# Side-chain substitutions in a minibinder against a DUF2691 family protein

A loop tyrosine stood out at the binding site of the target, a DUF2691 family protein from Bacillota. In the starting model, its ring lay against both helix 3 and helix 4 of a 79-residue minibinder, with acidic residues and tryptophans elsewhere in the site. All structures and binding effects described here were predicted from computer models, not measured.

Target sequence: MKGCIIKNDEISIKDICNIIGDVDNYNWLITNIECYPSDEEIVKILDNEYCWIEGRSLLDLLAKEEFQWIWGVFSAFPKEIRLEEVLKYDYPYADGYKGFWENPIALQHPLAVSEIVVWDGSLILVISKKSEVVNALIENNTFAQDLEKYNME

Starting binder sequence: FKEEFKRLQGEEMYRRFEPLVDRFTDLMEQYRESGHKDKALYEKRKEVAKELAKDPDVKEFILKYMKDHGEENLKEYRQ

Computed backbone of the complex, before any changes:
């Protein structure tokens, strides 16, 4: 389990997805959503308690309009995991969740592989069972740092 | 929020959006006082933000405000 924190808003969720490189291999649950897109189809998809979306469709959505997120938890699941299994657990959330700031770090959803978090419009967290995901972000971003080390500071 | 909105957007913009700006400010304070735990207050604040965000300039202001204050809010969680 590895995590990073990126405190600079120059990097977007779209950029994170491009650096990670395997987004379309997963299905995604998006929860604790707050964003204000202009595109009416994006509004319909995201103005819900949760959004279950294939990785390809998520990439298409992010490419259609660039908009900022205030809150959002993007949880990645292997394609063989069905929505009904995912919904047996509480929705991951960011606003008010203290676990990001406590070691050892963990994924909120028991079945998730990775978790991308937009936190209060100001920073991004990435937590993953796949260390190469987090390592790629740290190696490609000056402002990305290890989350567990950040928590000890 | 209200104070920075008046200062950076001007009095004319404030008069146009005053009920929503005041309500947003009150709800932000109430939610902060709840320790960011009262989901009903959060949802009400989000509804007000949706109305404010219909204006492109006000939307940009909200996003910048949230960004600028996010790191200050983080200190409360790390205590």
């Amino acid at each position: 389990m590895k995590g990073c924190i990126i405190k600079n808003d120059e990097i977007s969720i779209k950029d994170i997805c491009n650096i990670i490189g395997d987004v379309d291999n997963y299905n995604w649950l998006i929860t604790n959503i707050e964003c204000y897109p202009s595109d009416e189809e994006i509004v319909k998809i995201l103005d819900n308690e949760y959004c279950w979306i294939e990785g390809r469709s998520l990439l298409d959505l992010l490419a259609k309009e660039e908009f900022q997120w205030i809150w959002g938890v993007f949880s990645a699941f292997p394609k063989e995991i069905r929505l009904e299994e995912v919904l047996k657990y509480d929705y991951p959330y960011a606003d008010g969740y203290k676990g990001f700031w406590e070691n050892p770090i963990a994924l909120q959803h028991p079945l998730a592989v990775s978790e991308i978090v937009v936190w209060d419009g100001s920073l991004i967290l990435v937590i993953s069972k796949k260390s190469e995901v987090v390592n790629a972000l740290i190696e490609n971003n000056t402002f990305a740092q290890d989350l567990e080390k950040y928590n000890m500071e | 929020f209200k104070e920075e909105f008046k200062r950076l957007q001007g009095e004319e913009m404030y008069r146009r959006f005053e009920p929503l700006v005041d309500r947003f400010t009150d709800l932000m304070e109430q939610y902060r006082e709840s320790g960011h735990k009262d989901k009903a207050l959060y949802e009400k604040r989000k509804e007000v933000a949706k109305e404010l965000a219909k204006d492109p300039d006000v939307k940009e202001f909200i996003l910048k405000y949230m960004k600028d204050h996010g790191e200050e809010n983080l200190k409360e969680y790390r205590q």

Each mutant was made from, and compared with, the template, meaning the highest-ranked design at that point. All substitutions were in the binder.

## Helices 3 and 4 along the target's loops

K67L+R78H ranked worse than the starting design. Binder K67 had formed a salt bridge with target D9, while R78 had rested against target W101 and Y150 and hydrogen-bonded to the backbone of Y150 and E153. The mutant could not be placed reliably on the target. Both substitutions removed a long, positive side chain, and their effects could not be separated.

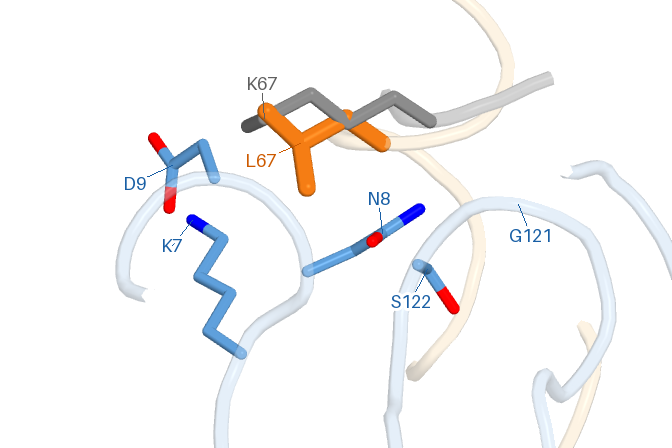
K67L near target K7, N8, D9 and G121, with the old side chain in gray, the new one in orange and target residues in blue. The close-ups each come from a single predicted structure, whose polar contacts are dashed; the discussion ignores those that don't recur across predictions.

R45H+L63E underperformed severely in silico, also without a dependable binding mode. In helix 3, R45 had paired with target E34; in helix 4, L63 had lain against target Q68 and I70. Histidine is shorter than arginine and mostly neutral, and glutamate suits a nonpolar neighbor poorly, so either could have been responsible.

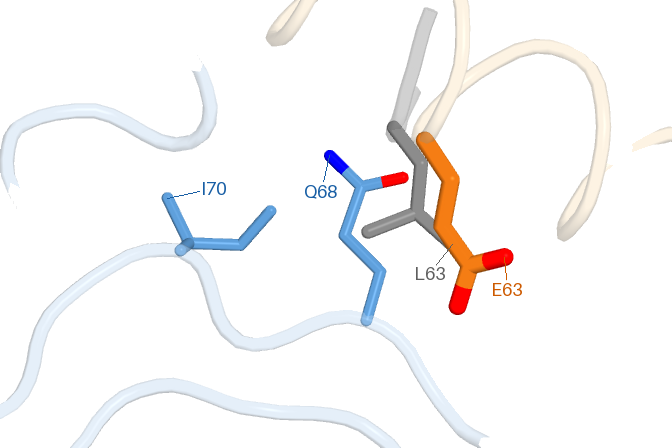
L63E beside target Q68 and I70.

Y42F+M66V left the ranking essentially unchanged, and the template was retained. F42 lacked the tyrosine's hydrogen bond to target E34 but stayed against target W71 and reached D95. V66 contacted target I70 as methionine had, while binder E47 came near the like-charged target D47. Both positions appeared tolerant, although opposing effects could have cancelled.

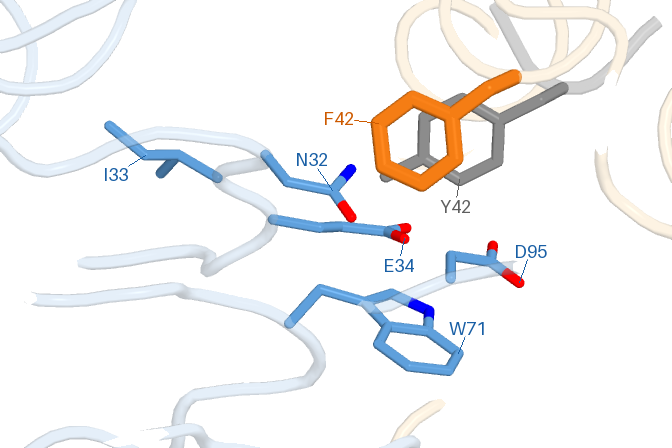
Y42F among target I33, E34, W71 and D95.

## The surface around target Y36, Q68 and D95

L63Y ranked far better and became the template. The tyrosine preserved leucine's contacts with target Q68 and I70, extended to target Y36, and hydrogen-bonded to the backbone of Y36 and Q68. Binder K67 also settled against target G121. A ring tipped with a hydroxyl plausibly suited a spot where nonpolar side chains lay beside available backbone groups.

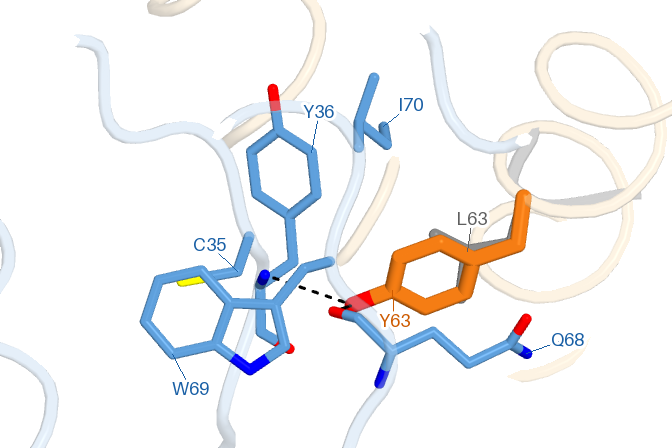
L63Y with target Y36, Q68 and I70.

K46L was computed to be highly unfavorable. Leucine still touched target E34 but could not replace lysine's hydrogen bond to the target I33 backbone. Binder Y42 shifted its hydrogen bond from E34 to that backbone, and binder K59 lost its bond to the backbone of target Y36. New contacts from binder H36 and I62 evidently did not compensate for this rearrangement and the loss of a positive charge beside E34.

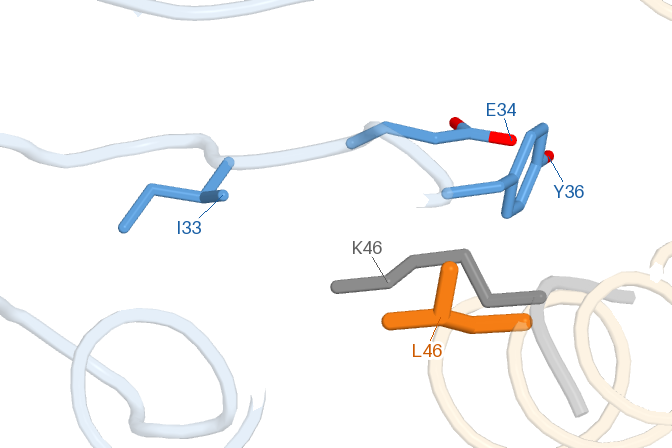
K46L next to target I33, E34 and Y36.

K39R ranked worse. Binder K39 had only grazed target D95, and arginine made no persistent contact with the target. So small a difference did not explain the result.

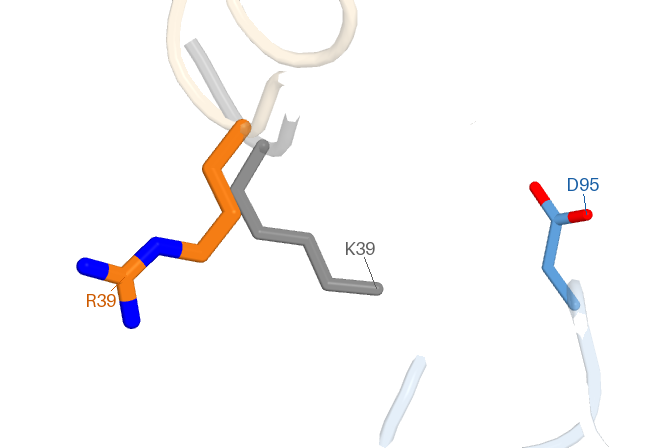
K39R in the vicinity of target D95.

Y31Q+A49S also underperformed in silico. In helix 2, Y31 had both leaned on and hydrogen-bonded to target D95, which glutamine scarcely reached. S49 maintained alanine's contact with target Y36. Elsewhere, binder Y42 exchanged target E34 for N32, and K67 left target G121. The diminished D95 contact was a plausible cause, but neither substitution was tested alone.

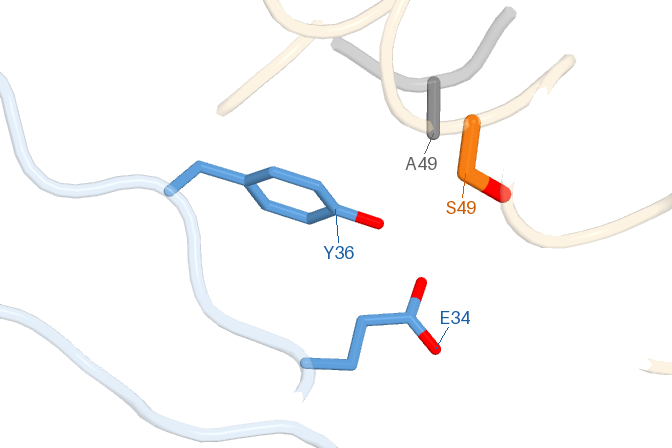
A49S beside target E34 and Y36.

With Y63V, the design ranked far worse. Valine touched only target Q68, giving up Y36, I70 and the backbone hydrogen bonds, and binder Y77 separated from target W101. The short, branched side chain apparently could not span the space that tyrosine filled.

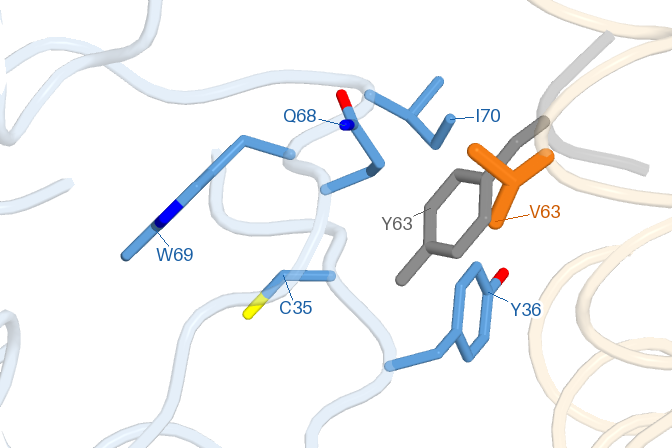
Y63V facing target Y36, Q68 and I70.

## Helix 4 against target D9, W101 and W119

K67E was computed to be unfavorable. The salt bridge with target D9 gave way to a close approach of like charges, which a new hydrogen bond to target N8 apparently did not offset. Binder R78 also moved from target Y150 and E153 toward W101. The result was consistent with a preference for positive charge opposite D9.

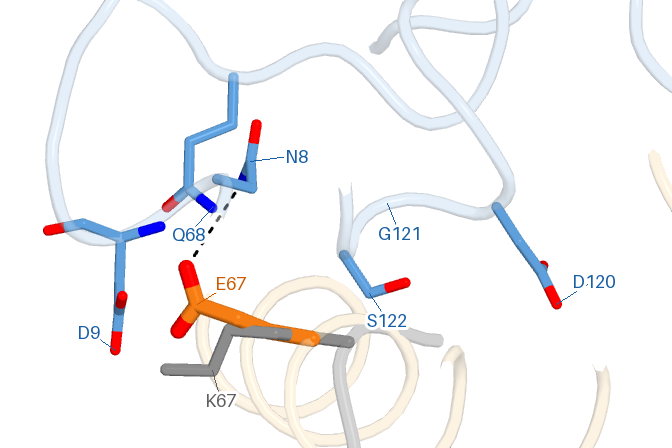
K67E near target N8, D9 and G121.

L74I underperformed by a wide margin in silico. Binder L74 had sat in a hydrophobic patch formed by target W101, W119 and L123. Isoleucine retained the tryptophans but lost L123, and binder K67 lost target G121, although binder E71 gained a salt bridge to target K7. Because these side chains are isomers, the position of the branch probably mattered more than hydrophobicity.

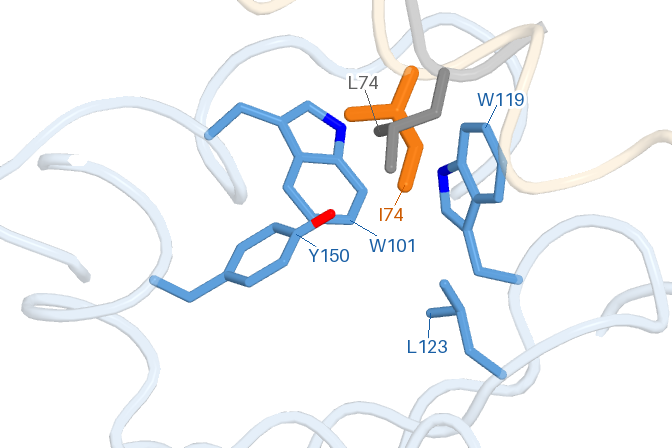
L74I among target W101, W119, L123 and Y150.

## Charged and hydrophobic contacts of helices 3 and 4

R45L ranked far worse, and the model gave no trustworthy arrangement of the complex. Leucine could not reproduce arginine's salt bridge with target E34. As the only substitution, it showed that this template depended strongly on R45, probably for its charge and reach.

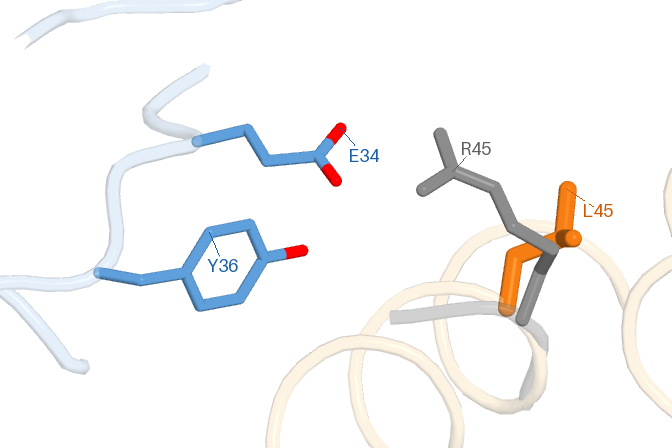
R45L overlaid on the template's pose, with target E34 and Y36.

R45G+K50P was likewise computed to be very unfavorable, with its placement left uncertain. It removed the side chain that paired with target E34, along with K50, which had rested on target Y36 and paired with target D47. Glycine and proline also tend to destabilize helices, so damage to helix 3 may have contributed.

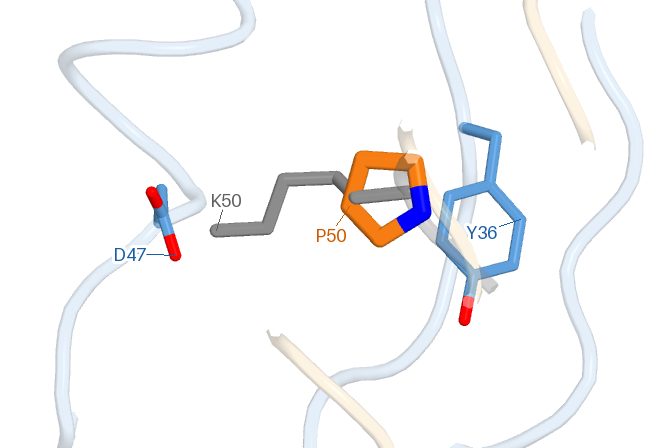
K50P overlaid on the template's pose, with target Y36 and D47.

K46R+E71K fell far below the template in the ranking. R46 kept the hydrogen bond to the target I33 backbone but traded contact with E34 for a salt bridge to target D47. As in K46L, binder Y42 switched from E34 to the I33 backbone, suggesting that lysine helped organize this region. Binder position 71 only brushed target S122 before and after, but its charge reversal could not be excluded as a cause.

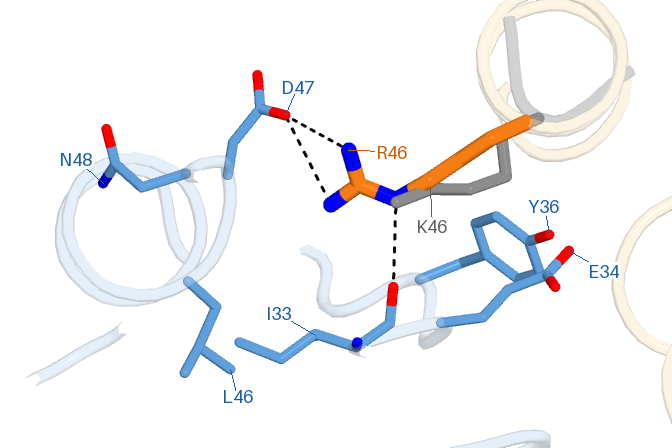
K46R with target I33, E34, Y36 and D47.

L74M underperformed heavily in silico. Methionine maintained contact with target W101, W119 and L123 and added Y150, while binder Y77 lost W101 and binder R78 lost its hydrogen bond to the target E153 backbone. Coverage of the patch was therefore insufficient. The longer, more flexible chain may have unsettled its neighbors, though the contacts did not account for so large a drop.

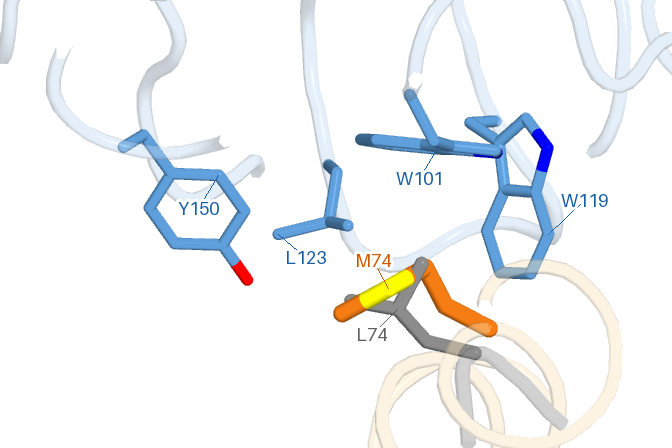
L74M against target W101, W119, L123 and Y150.

R45E ranked far worse. It placed a carboxylate beside target E34, turning an attraction into a likely repulsion, and the distant salt bridge between binder K67 and target D9 disappeared as well. Together with R45L, this supported a preference for positive charge at position 45.

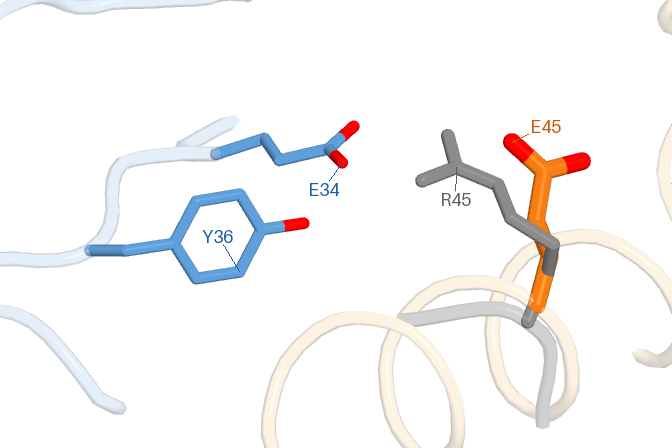
R45E beside target E34 and Y36.

Y63F was computed to be strongly unfavorable. Phenylalanine stayed against target Q68 and I70 but lost contact with target Y36 and the hydrogen bonds to the Y36 and Q68 backbone. Binder K59 also lost its bond to target S38. Since only the hydroxyl had been removed, the advantage of Y63 appeared to require that group as well as the ring.

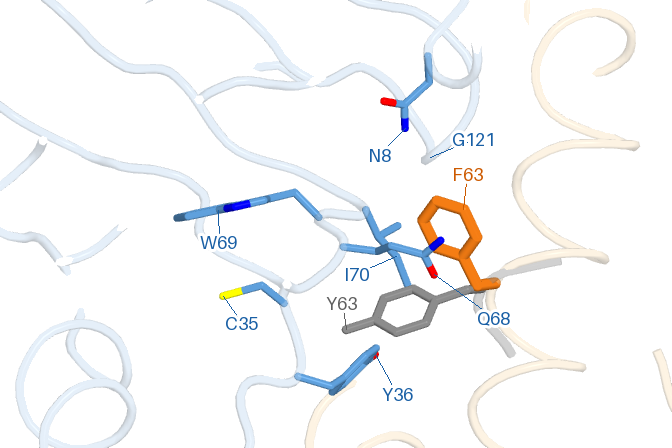
Y63F with target Y36, Q68 and I70.

## Target Y36 and the region from D95 to W101

A53L+Y77F outperformed the template in silico and replaced it. L53 presented a larger nonpolar side chain to target Y36. F77 kept target G96 and K98 and gained Y97, but left W101 and W119. Binder H36 gained a hydrogen bond to target D95, E71 paired with target K7, and Y42 moved against target E34.

The improvement came despite the loss of the R45 salt bridge with E34, the K46 hydrogen bond to the I33 backbone and the A49 contact with target Y36. Better nonpolar packing may have outweighed these losses, but neither substitution could be credited individually.

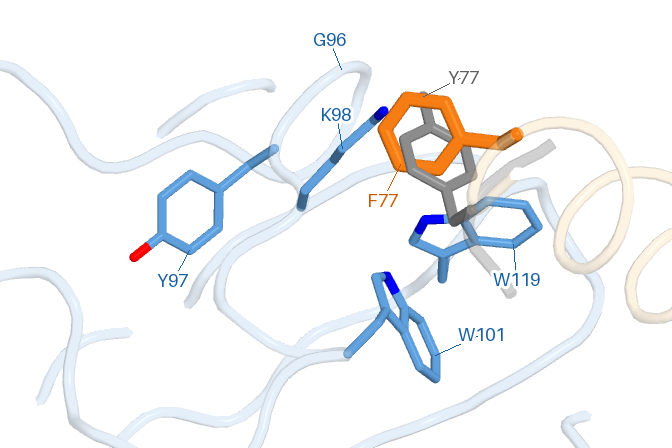
Y77F near target G96, Y97, K98, W101 and W119.

L74F ranked far worse than this new template and yielded no reliable docked structure. Leucine had contacted target W101, W119 and Y150, and the rigid phenyl ring was probably too bulky for that space. With the isoleucine and methionine mutants, this pointed to a patch that selected for leucine's shape.

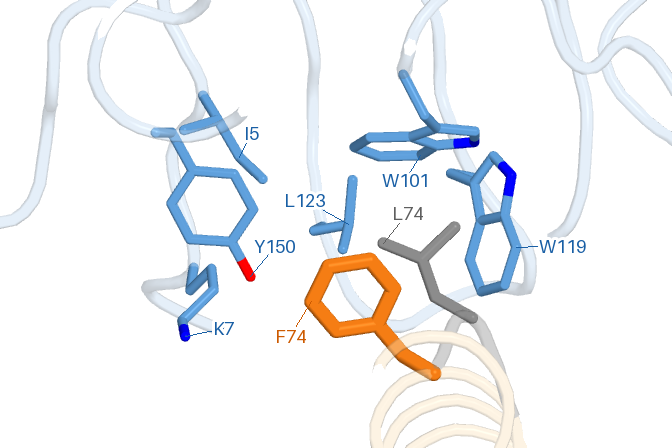
L74F among target W101, W119, L123 and Y150.

H36R was computed to be favorable and was carried forward. Histidine in this binder loop had touched and hydrogen-bonded to target D95; arginine formed a salt bridge with it instead. The pairing of binder R45 with target E34 also returned. A long, permanently charged side chain probably complemented the aspartate better than a mostly neutral ring.

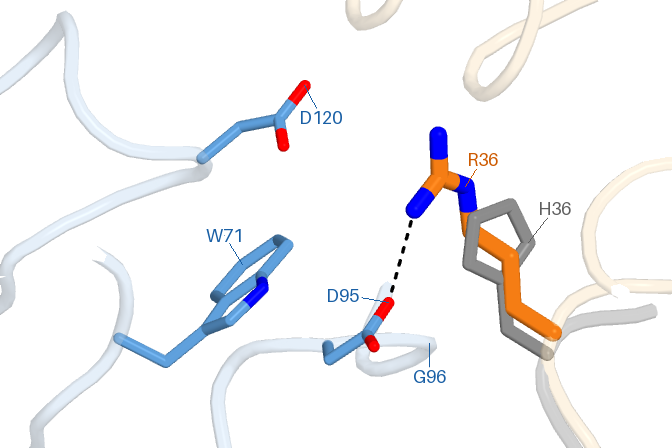
H36R with target W71, D95 and G96.

## The interface as a whole

The best design overall was H36R+A53L+L63Y+Y77F, which ranked far better than the start and had a confidently predicted interface.

Final binder sequence: FKEEFKRLQGEEMYRRFEPLVDRFTDLMEQYRESGRKDKALYEKRKEVAKELLKDPDVKEFIYKYMKDHGEENLKEFRQ

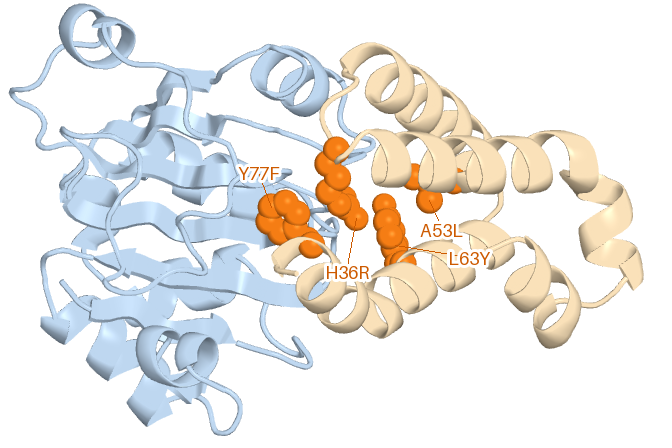
The final complex, with the target in pale blue, the binder in pale orange and side chains that differ from the start as orange spheres.

The predictions favored a binder that met this target's acidic residues with positive side chains: R36 opposite D95, R45 and K46 beside E34, and K67 opposite D9. Reversing the charge at position 45 or 67 was unfavorable, as was leucine at 45 or 46. Binder Y31, Y42, E71, N73 and R78 supplied further polar contacts, although their individual contributions were not isolated.

Two uncharged positions were especially selective. Binder position 63 called for tyrosine against target Q68 and I70, in preference to leucine, valine or phenylalanine. Its hydroxyl appeared important, although the backbone hydrogen bonds seen earlier were absent from the final model. Position 74 called for leucine against target W101, W119, L123 and Y150, where isoleucine, methionine and phenylalanine all ranked far worse.

Around these positions, the models favored L53 on target Y36 and F77 along target G96 to K98 as a pair, while Y42F+M66V was tolerated. The changes to avoid were those that removed complementary charges, altered the shape at position 74 or deleted the hydroxyl at position 63, and probably those that put helix-breaking residues in helix 3.